# Designing a minibinder against dephospho-CoA kinase

This site on dephospho-CoA kinase from Fusobacterium nucleatum subsp. nucleatum posed a problem of mixed chemistry. Its hydrophobic patches lay among lysines, arginines and acidic side chains, so an 86-residue minibinder had to cover nonpolar surface while leaving nearby charges paired or exposed to water.

Target sequence: MSIMIIGLTGGIASGKSTVSKYLAEKGFKVYDADKIAKDISEKKSVQEEIISTFGNKILDKNGNIDRKKLKEIVFENKEKLEKLNGIIHPKVINFYKELKEKKTDKVIIFDVPLLFESGIDKFCDKILVVISDYEVQLNRIIERDKINRELAEKIIKSQLSNEERIKKADVVIENNSNLEDLFKKVERFCETI

Starting binder: MLKIPVPKEDAKKIQDFLNMLVFPLGPINLGGDEKVFVVNFEGKELVAWFDGEEEELDLFSYREDDEEVMKALESLYEQLLRILRQ

All structures and binding effects described here were computed, and none was measured. Each round modified the baseline, the best design up to that point. Replaced residues belong to the binder, and the residues they touched belong to the target.

## The Ile155 and Phe75 patches

Round 1 put phenylalanine in place of Met20 and glycine in place of Leu25. Met20 had rested against Ile12, Ile141, Asp145 and Ile155, with a backbone hydrogen bond to Gln159, and Leu25 against His89 and Ser118. As for this pair, the binder was predicted to bind about as well as before, and the baseline stood. Phe20 met Ile12, Arg144 and Ile155 without the hydrogen bond, while Gly25 only grazed the target. Both replacements may have been neutral, or their effects may have cancelled.

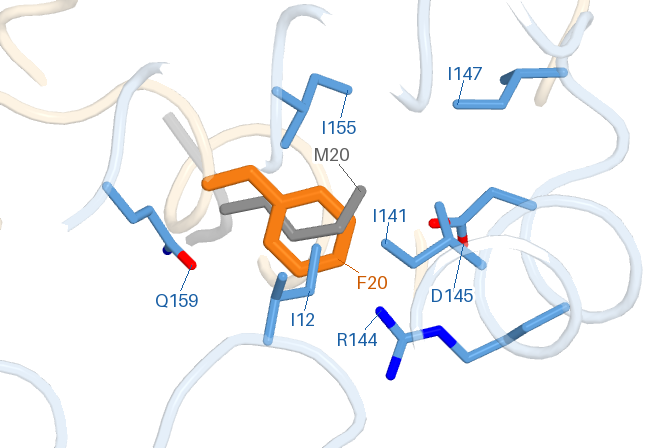
Phenylalanine (orange) in place of Met20 (gray), with target residues including Ile12, Arg144 and Ile155 in blue. The close-ups each come from a single predicted structure, whose polar contacts are dashed; the description keeps to bonds found in a majority of the models.

Round 2 tried histidine in place of Asn29, which lay against Ala37 and Lys38, and tryptophan in place of Tyr62, which hydrogen-bonded to the Val74 backbone and touched Phe75, Asn77, Lys78 and Leu81. The replacements had no appreciable effect on predicted binding and were not kept. His29 added contact with the target's Asp34. Trp62 lost Phe75 but bonded to the backbones of Val74 and Asn77, suggesting that another aromatic hydrogen-bond donor could serve here.

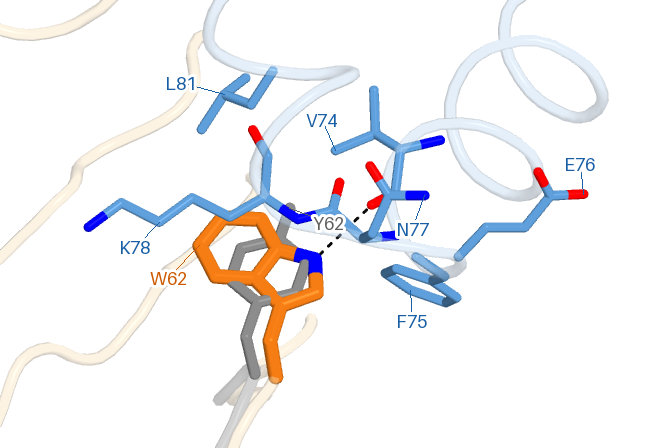
Tryptophan in place of Tyr62, near the target's Val74, Asn77, Lys78 and Leu81.

Round 3 put tyrosine in place of Leu21, tryptophan in place of both Val22 and Glu34, and valine in place of Asp58. Leu21 had touched Ile155, Val22 had skimmed Leu114, and the two acids had formed salt bridges with Arg67 and Lys71, respectively. When these were introduced, the modelled complex was far weaker, and the set was dropped. Tyr21 reached Ser158, Trp22 leaned on Leu114, Trp34 on Arg67 and Leu70, and Val58 on Phe75. Losing both salt bridges while accommodating several large rings may have outweighed the new packing.

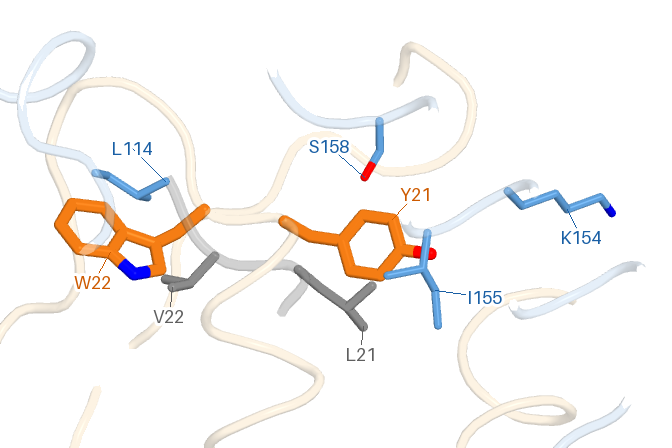
Tyrosine in place of Leu21 and tryptophan in place of Val22, near the target's Leu114, Ile155 and Ser158.

## The loop facing the target's His89

Round 4 brought histidine in place of Val22, glutamine in place of Leu25, asparagine in place of Trp49 and serine in place of Phe60. Val22 and Leu25 had faced Leu114 and His89, Trp49 had covered Lys71 and Val74, and Phe60 had met Phe75. With this set, the binder ended up binding slightly worse in the prediction, leaving the baseline unchanged. His22 reached Glu117, Ser158 and Gln159, and Gln25 hydrogen-bonded to Asn85. Asn49 and Ser60 both touched Phe75, but probably buried less surface than the rings had.

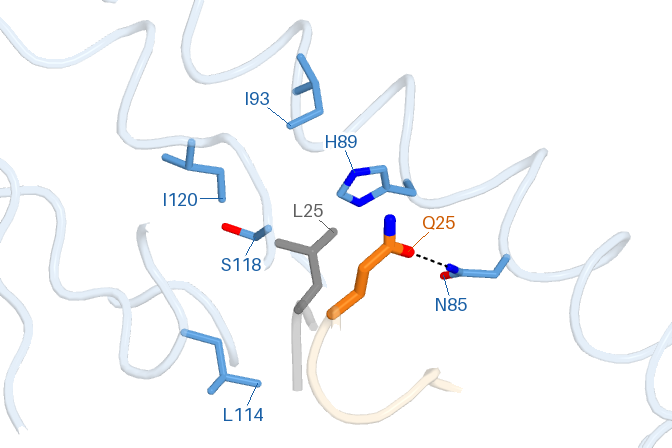
Glutamine in place of Leu25, near the target's Asn85, His89 and Ser118.

Round 5 combined glycine in place of Leu25, which lay on His89 and Ser118, with serine in place of Gln86, which lay on Lys146. The pair improved predicted binding and entered the baseline. Gly25 merely brushed His89 and Leu114, and Ser86 stayed on Lys146, so the contacts did not explain the gain. Glycine may have relaxed the loop, but neither replacement was tested alone.

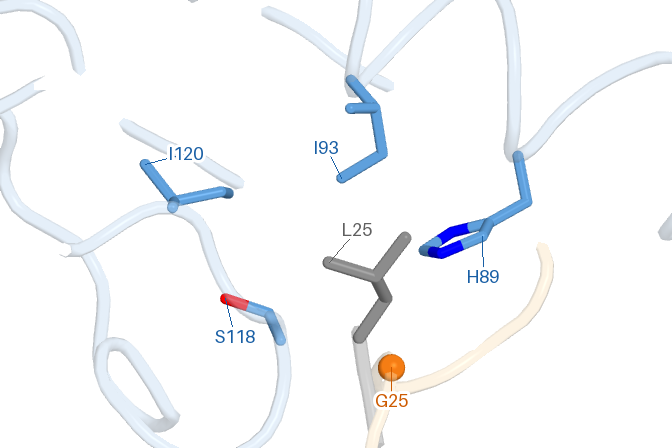
Glycine in place of Leu25, near the target's His89 and Ser118.

## The strand beside the target's Lys38 and Arg67, and its neighbors

Round 6 put glutamate in place of both Asn29 and Leu30, tyrosine in place of Lys35 and leucine in place of Gln79. Asn29 had touched Ala37 and Lys38, Leu30 had contacted Leu84 and Arg67, Lys35 had paired with Asp34, and Gln79 had met Leu151. With these introduced, the computed complex was far weaker, and none was retained. The binder shifted on the target. Glu30 formed a salt bridge with Arg67 and Leu79 gained hydrophobic neighbors, but Glu29 sat close to Glu42 and Tyr35 found no stable partner. Charge repulsion and the lost Leu84 and Asp34 contacts were all plausible costs.

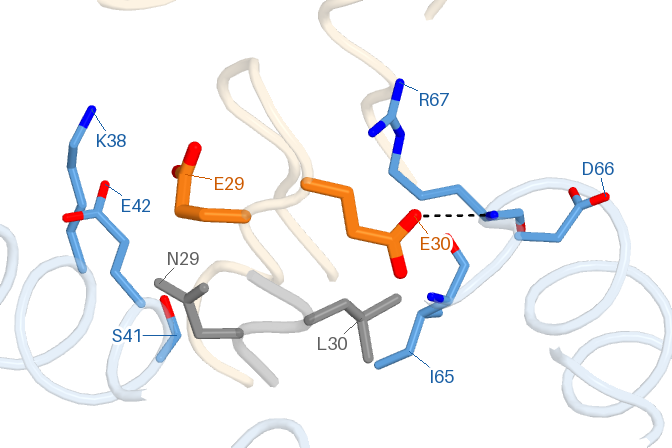
Glutamate in place of Asn29 and Leu30, with the old binder laid onto the new pose, near the target's Lys38, Glu42 and Arg67.

Round 7 tried asparagine in place of Gly25, which hardly reached His89 and Leu114, and glutamine in place of Glu53, which had no lasting contact. As for these, the binder was expected to bind much as before, and the baseline held. Asn25 settled against His89, a contact that apparently added little.

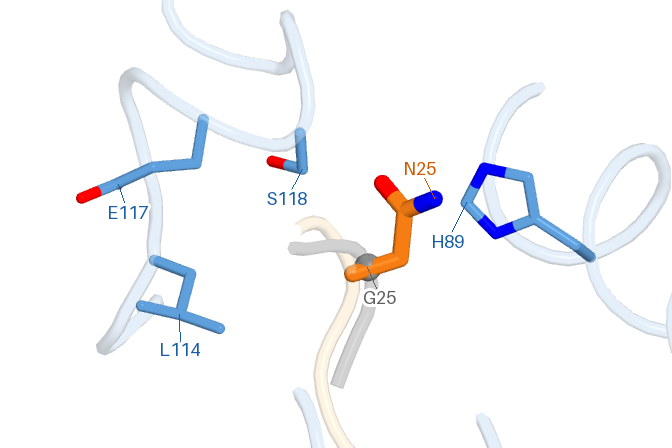
Asparagine in place of Gly25, near the target's His89 and Leu114.

Round 8 put phenylalanine in place of Met1, which touched Phe75, and tyrosine in place of Gly31, whose backbone bonded to Ser41 and Arg67. The replacements weakened predicted binding and were discarded. Phe1 stayed on Phe75, while Tyr31 pressed against Glu42 and Gln47, and nearby backbone hydrogen bonds changed partners. A ring may have been too bulky for such a close backbone approach.

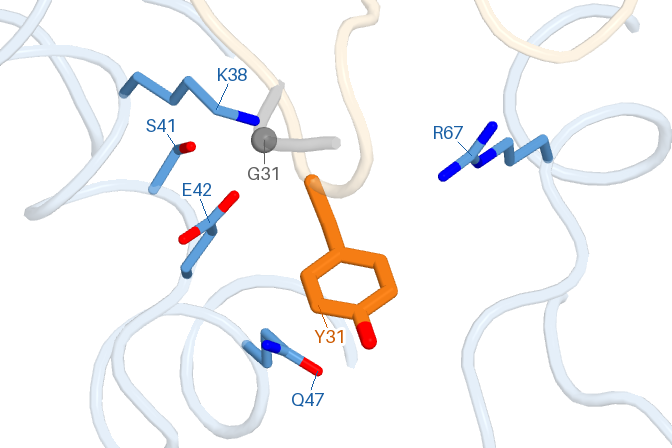
Tyrosine in place of Gly31, near the target's Ser41, Glu42, Gln47 and Arg67.

Round 9 used aspartate in place of Asn29, beside Ala37 and Lys38, and glutamate in place of Tyr62, whose contacts ran from Val74 to Leu81. When both acids were introduced, the modelled complex was far weaker, and the baseline stayed. Asp29 gained hydrogen bonding to Ser41, but Glu62 contacted only Lys78. Lost aromatic packing seemed the likelier cause, although the new charge at binder position 29 could also have contributed.

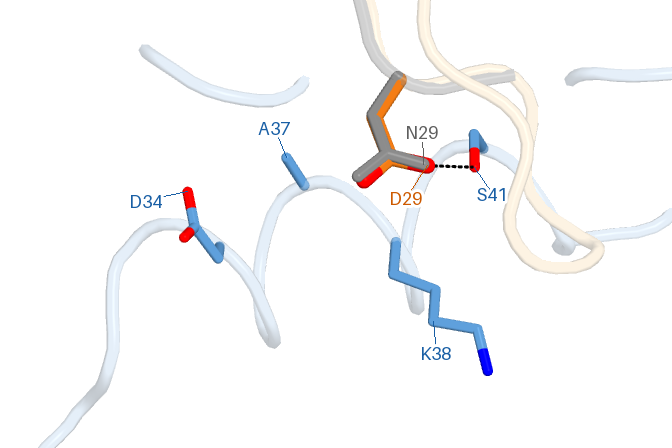
Aspartate in place of Asn29, near the target's Asp34, Ala37, Lys38 and Ser41.

Round 10 put valine in place of Asn29, again beside Ala37 and Lys38, and aspartate in place of Ser86, beside Lys146. With this pair, the binder ended up with worse predicted binding, and neither was kept. Both residues retained those neighbors, and the Val29 backbone bonded to Ser41. The target's Arg67, however, traded its bonds with the binder's Leu30, Gly31 and Glu34 for a salt bridge with the binder's Asp51, possibly a poor exchange.

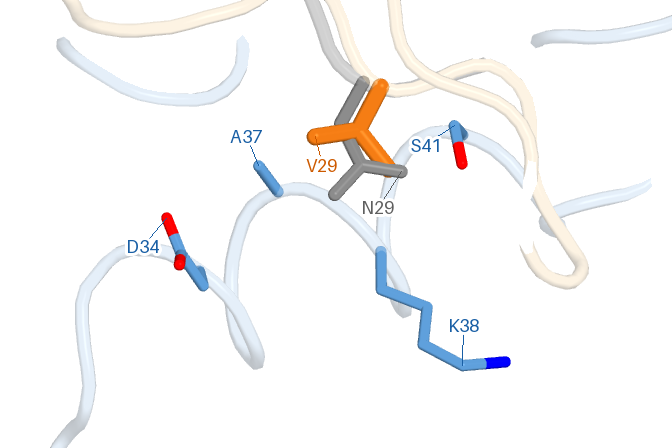
Valine in place of Asn29, near the target's Ala37, Lys38 and Ser41.

## The sheet over the target's Lys71 and Phe75

Round 11 brought arginine in place of Lys13, which just reached Asp145, and tryptophan in place of Phe60, which rested on Phe75. The pair slightly improved computed binding and was carried forward. Arg13 made no persistent contact, whereas Trp60 spanned Lys71, Val74 and Phe75, and the binder's Trp49 gained the target's Leu70. The larger ring may have covered this patch more fully, though its effect was not isolated.

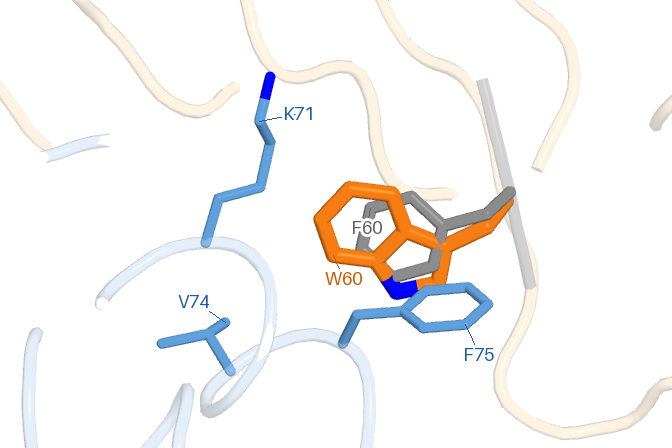
Tryptophan in place of Phe60, near the target's Lys71, Val74 and Phe75.

Round 12 tried asparagine in place of Gly25, lightly touching His89, Leu114 and Ser118, and serine in place of Asp58, a salt-bridge partner of Lys71. When these were introduced, the predicted complex was about as tight, and the baseline remained. Asn25 hydrogen-bonded to His89 and Ser58 to Lys71, suggesting that a neutral polar group could stand in for the acid.

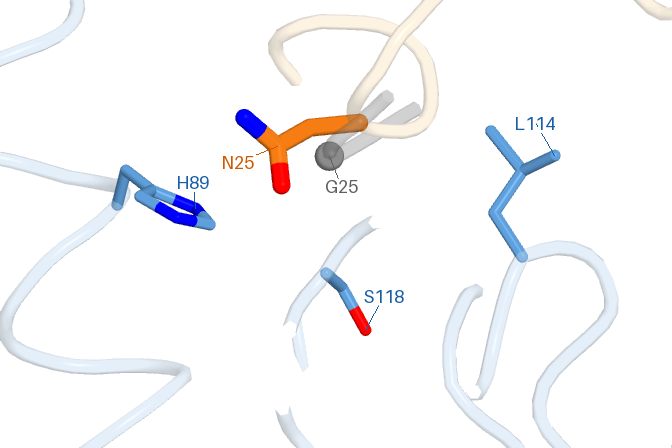
Asparagine in place of Gly25, with the target's His89, Leu114 and Ser118.

## The binder's first helix and the turn near the target's Arg67

Round 13 put lysine in place of Met20, methionine in place of Phe23, phenylalanine in place of Trp60 and alanine in place of Val69. Met20 had lain among Ile12, Ile141 and Ile155, Phe23 had grazed Leu114, Trp60 had covered Lys71, Val74 and Phe75, and Val69 had lacked a stable contact. As for this set, the binder was computed to bind about equally well, and it was not adopted. Lys20 lost Ile141 but formed a salt bridge with Asp145, Phe60 reached only Phe75, and the other two added no contacts. The bridge may have offset the lost packing, or each effect may have been small.

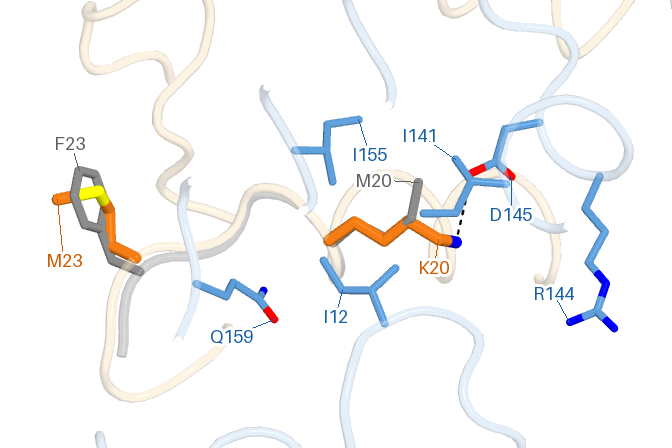
Lysine in place of Met20 and methionine in place of Phe23, near the target's Ile12, Ile141, Asp145 and Ile155.

Round 14 put serine in place of Ala11, methionine in place of Leu21, asparagine in place of Gly32 and valine in place of Glu34. Ala11 had no regular partner, Leu21 touched Ile155, the Gly32 backbone bonded to Glu42, and Glu34 paired with Arg67. The set slightly improved predicted binding and became the baseline. Ser11 remained free, Met21 kept Ile155, Val34 lay against Arg67, and the Asn32 backbone bonded to both Glu42 and Arg67. The binder's Asn29 also gained hydrogen bonds to the target's Asp34 and Ser41. This rearranged network may have compensated for the lost salt bridge and for backbone bonds lost at binder positions 30 and 31.

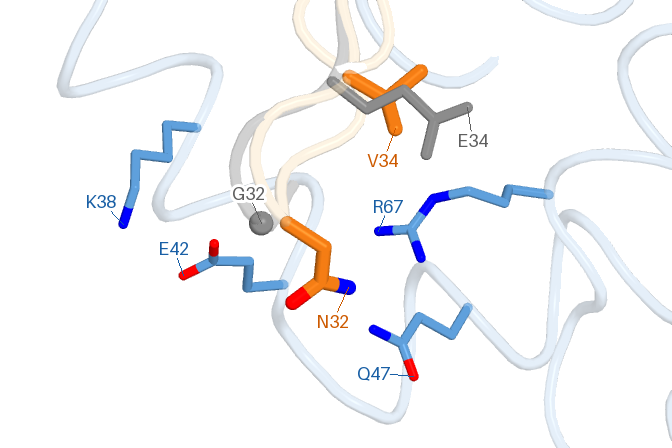
Asparagine in place of Gly32 and valine in place of Glu34, near the target's Glu42 and Arg67.

## The whole interface

The round 14 design was the best overall and was predicted to bind far better than the start. It carried Gly25 and Ser86 from round 5, Arg13 and Trp60 from round 11, and Ser11, Met21, Asn32 and Val34 from round 14.

Final binder: MLKIPVPKEDSKRIQDFLNMMVFPGGPINLGNDVKVFVVNFEGKELVAWFDGEEEELDLWSYREDDEEVMKALESLYEQLLRILRS

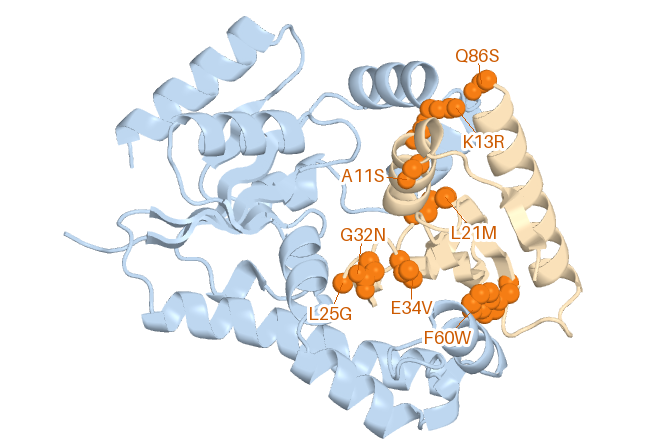
The final complex, with the target pale blue, the binder pale orange and side chains that differ from the start as orange spheres.

Because replacements always came in groups, preferences at single positions remained inferences. The predictions favored aromatic side chains at binder positions 49, 60 and 62, over the target surface from Leu70 to Leu81, with a hydrogen-bond donor at 62. Binder acids around them paired with the target's Arg67, Lys68, Lys71 and Lys78, although those at 34 and 58 each proved replaceable in some combination. The binder's hydrophobic Phe17, Met20 and Met21 covered the patch around the target's Leu151 and Ile155, and position 20 also tolerated phenylalanine or lysine.

Between these patches, the predictions favored a binder with glycine or asparagine at 25, a neutral polar residue at 29, leucine at 30 and glycine at 31. They disfavored combinations that put acids at 29, 30 or 62, valine at 29 or a ring at 31, or that loaded positions 21, 22 and 34 with large aromatics while removing salt bridges.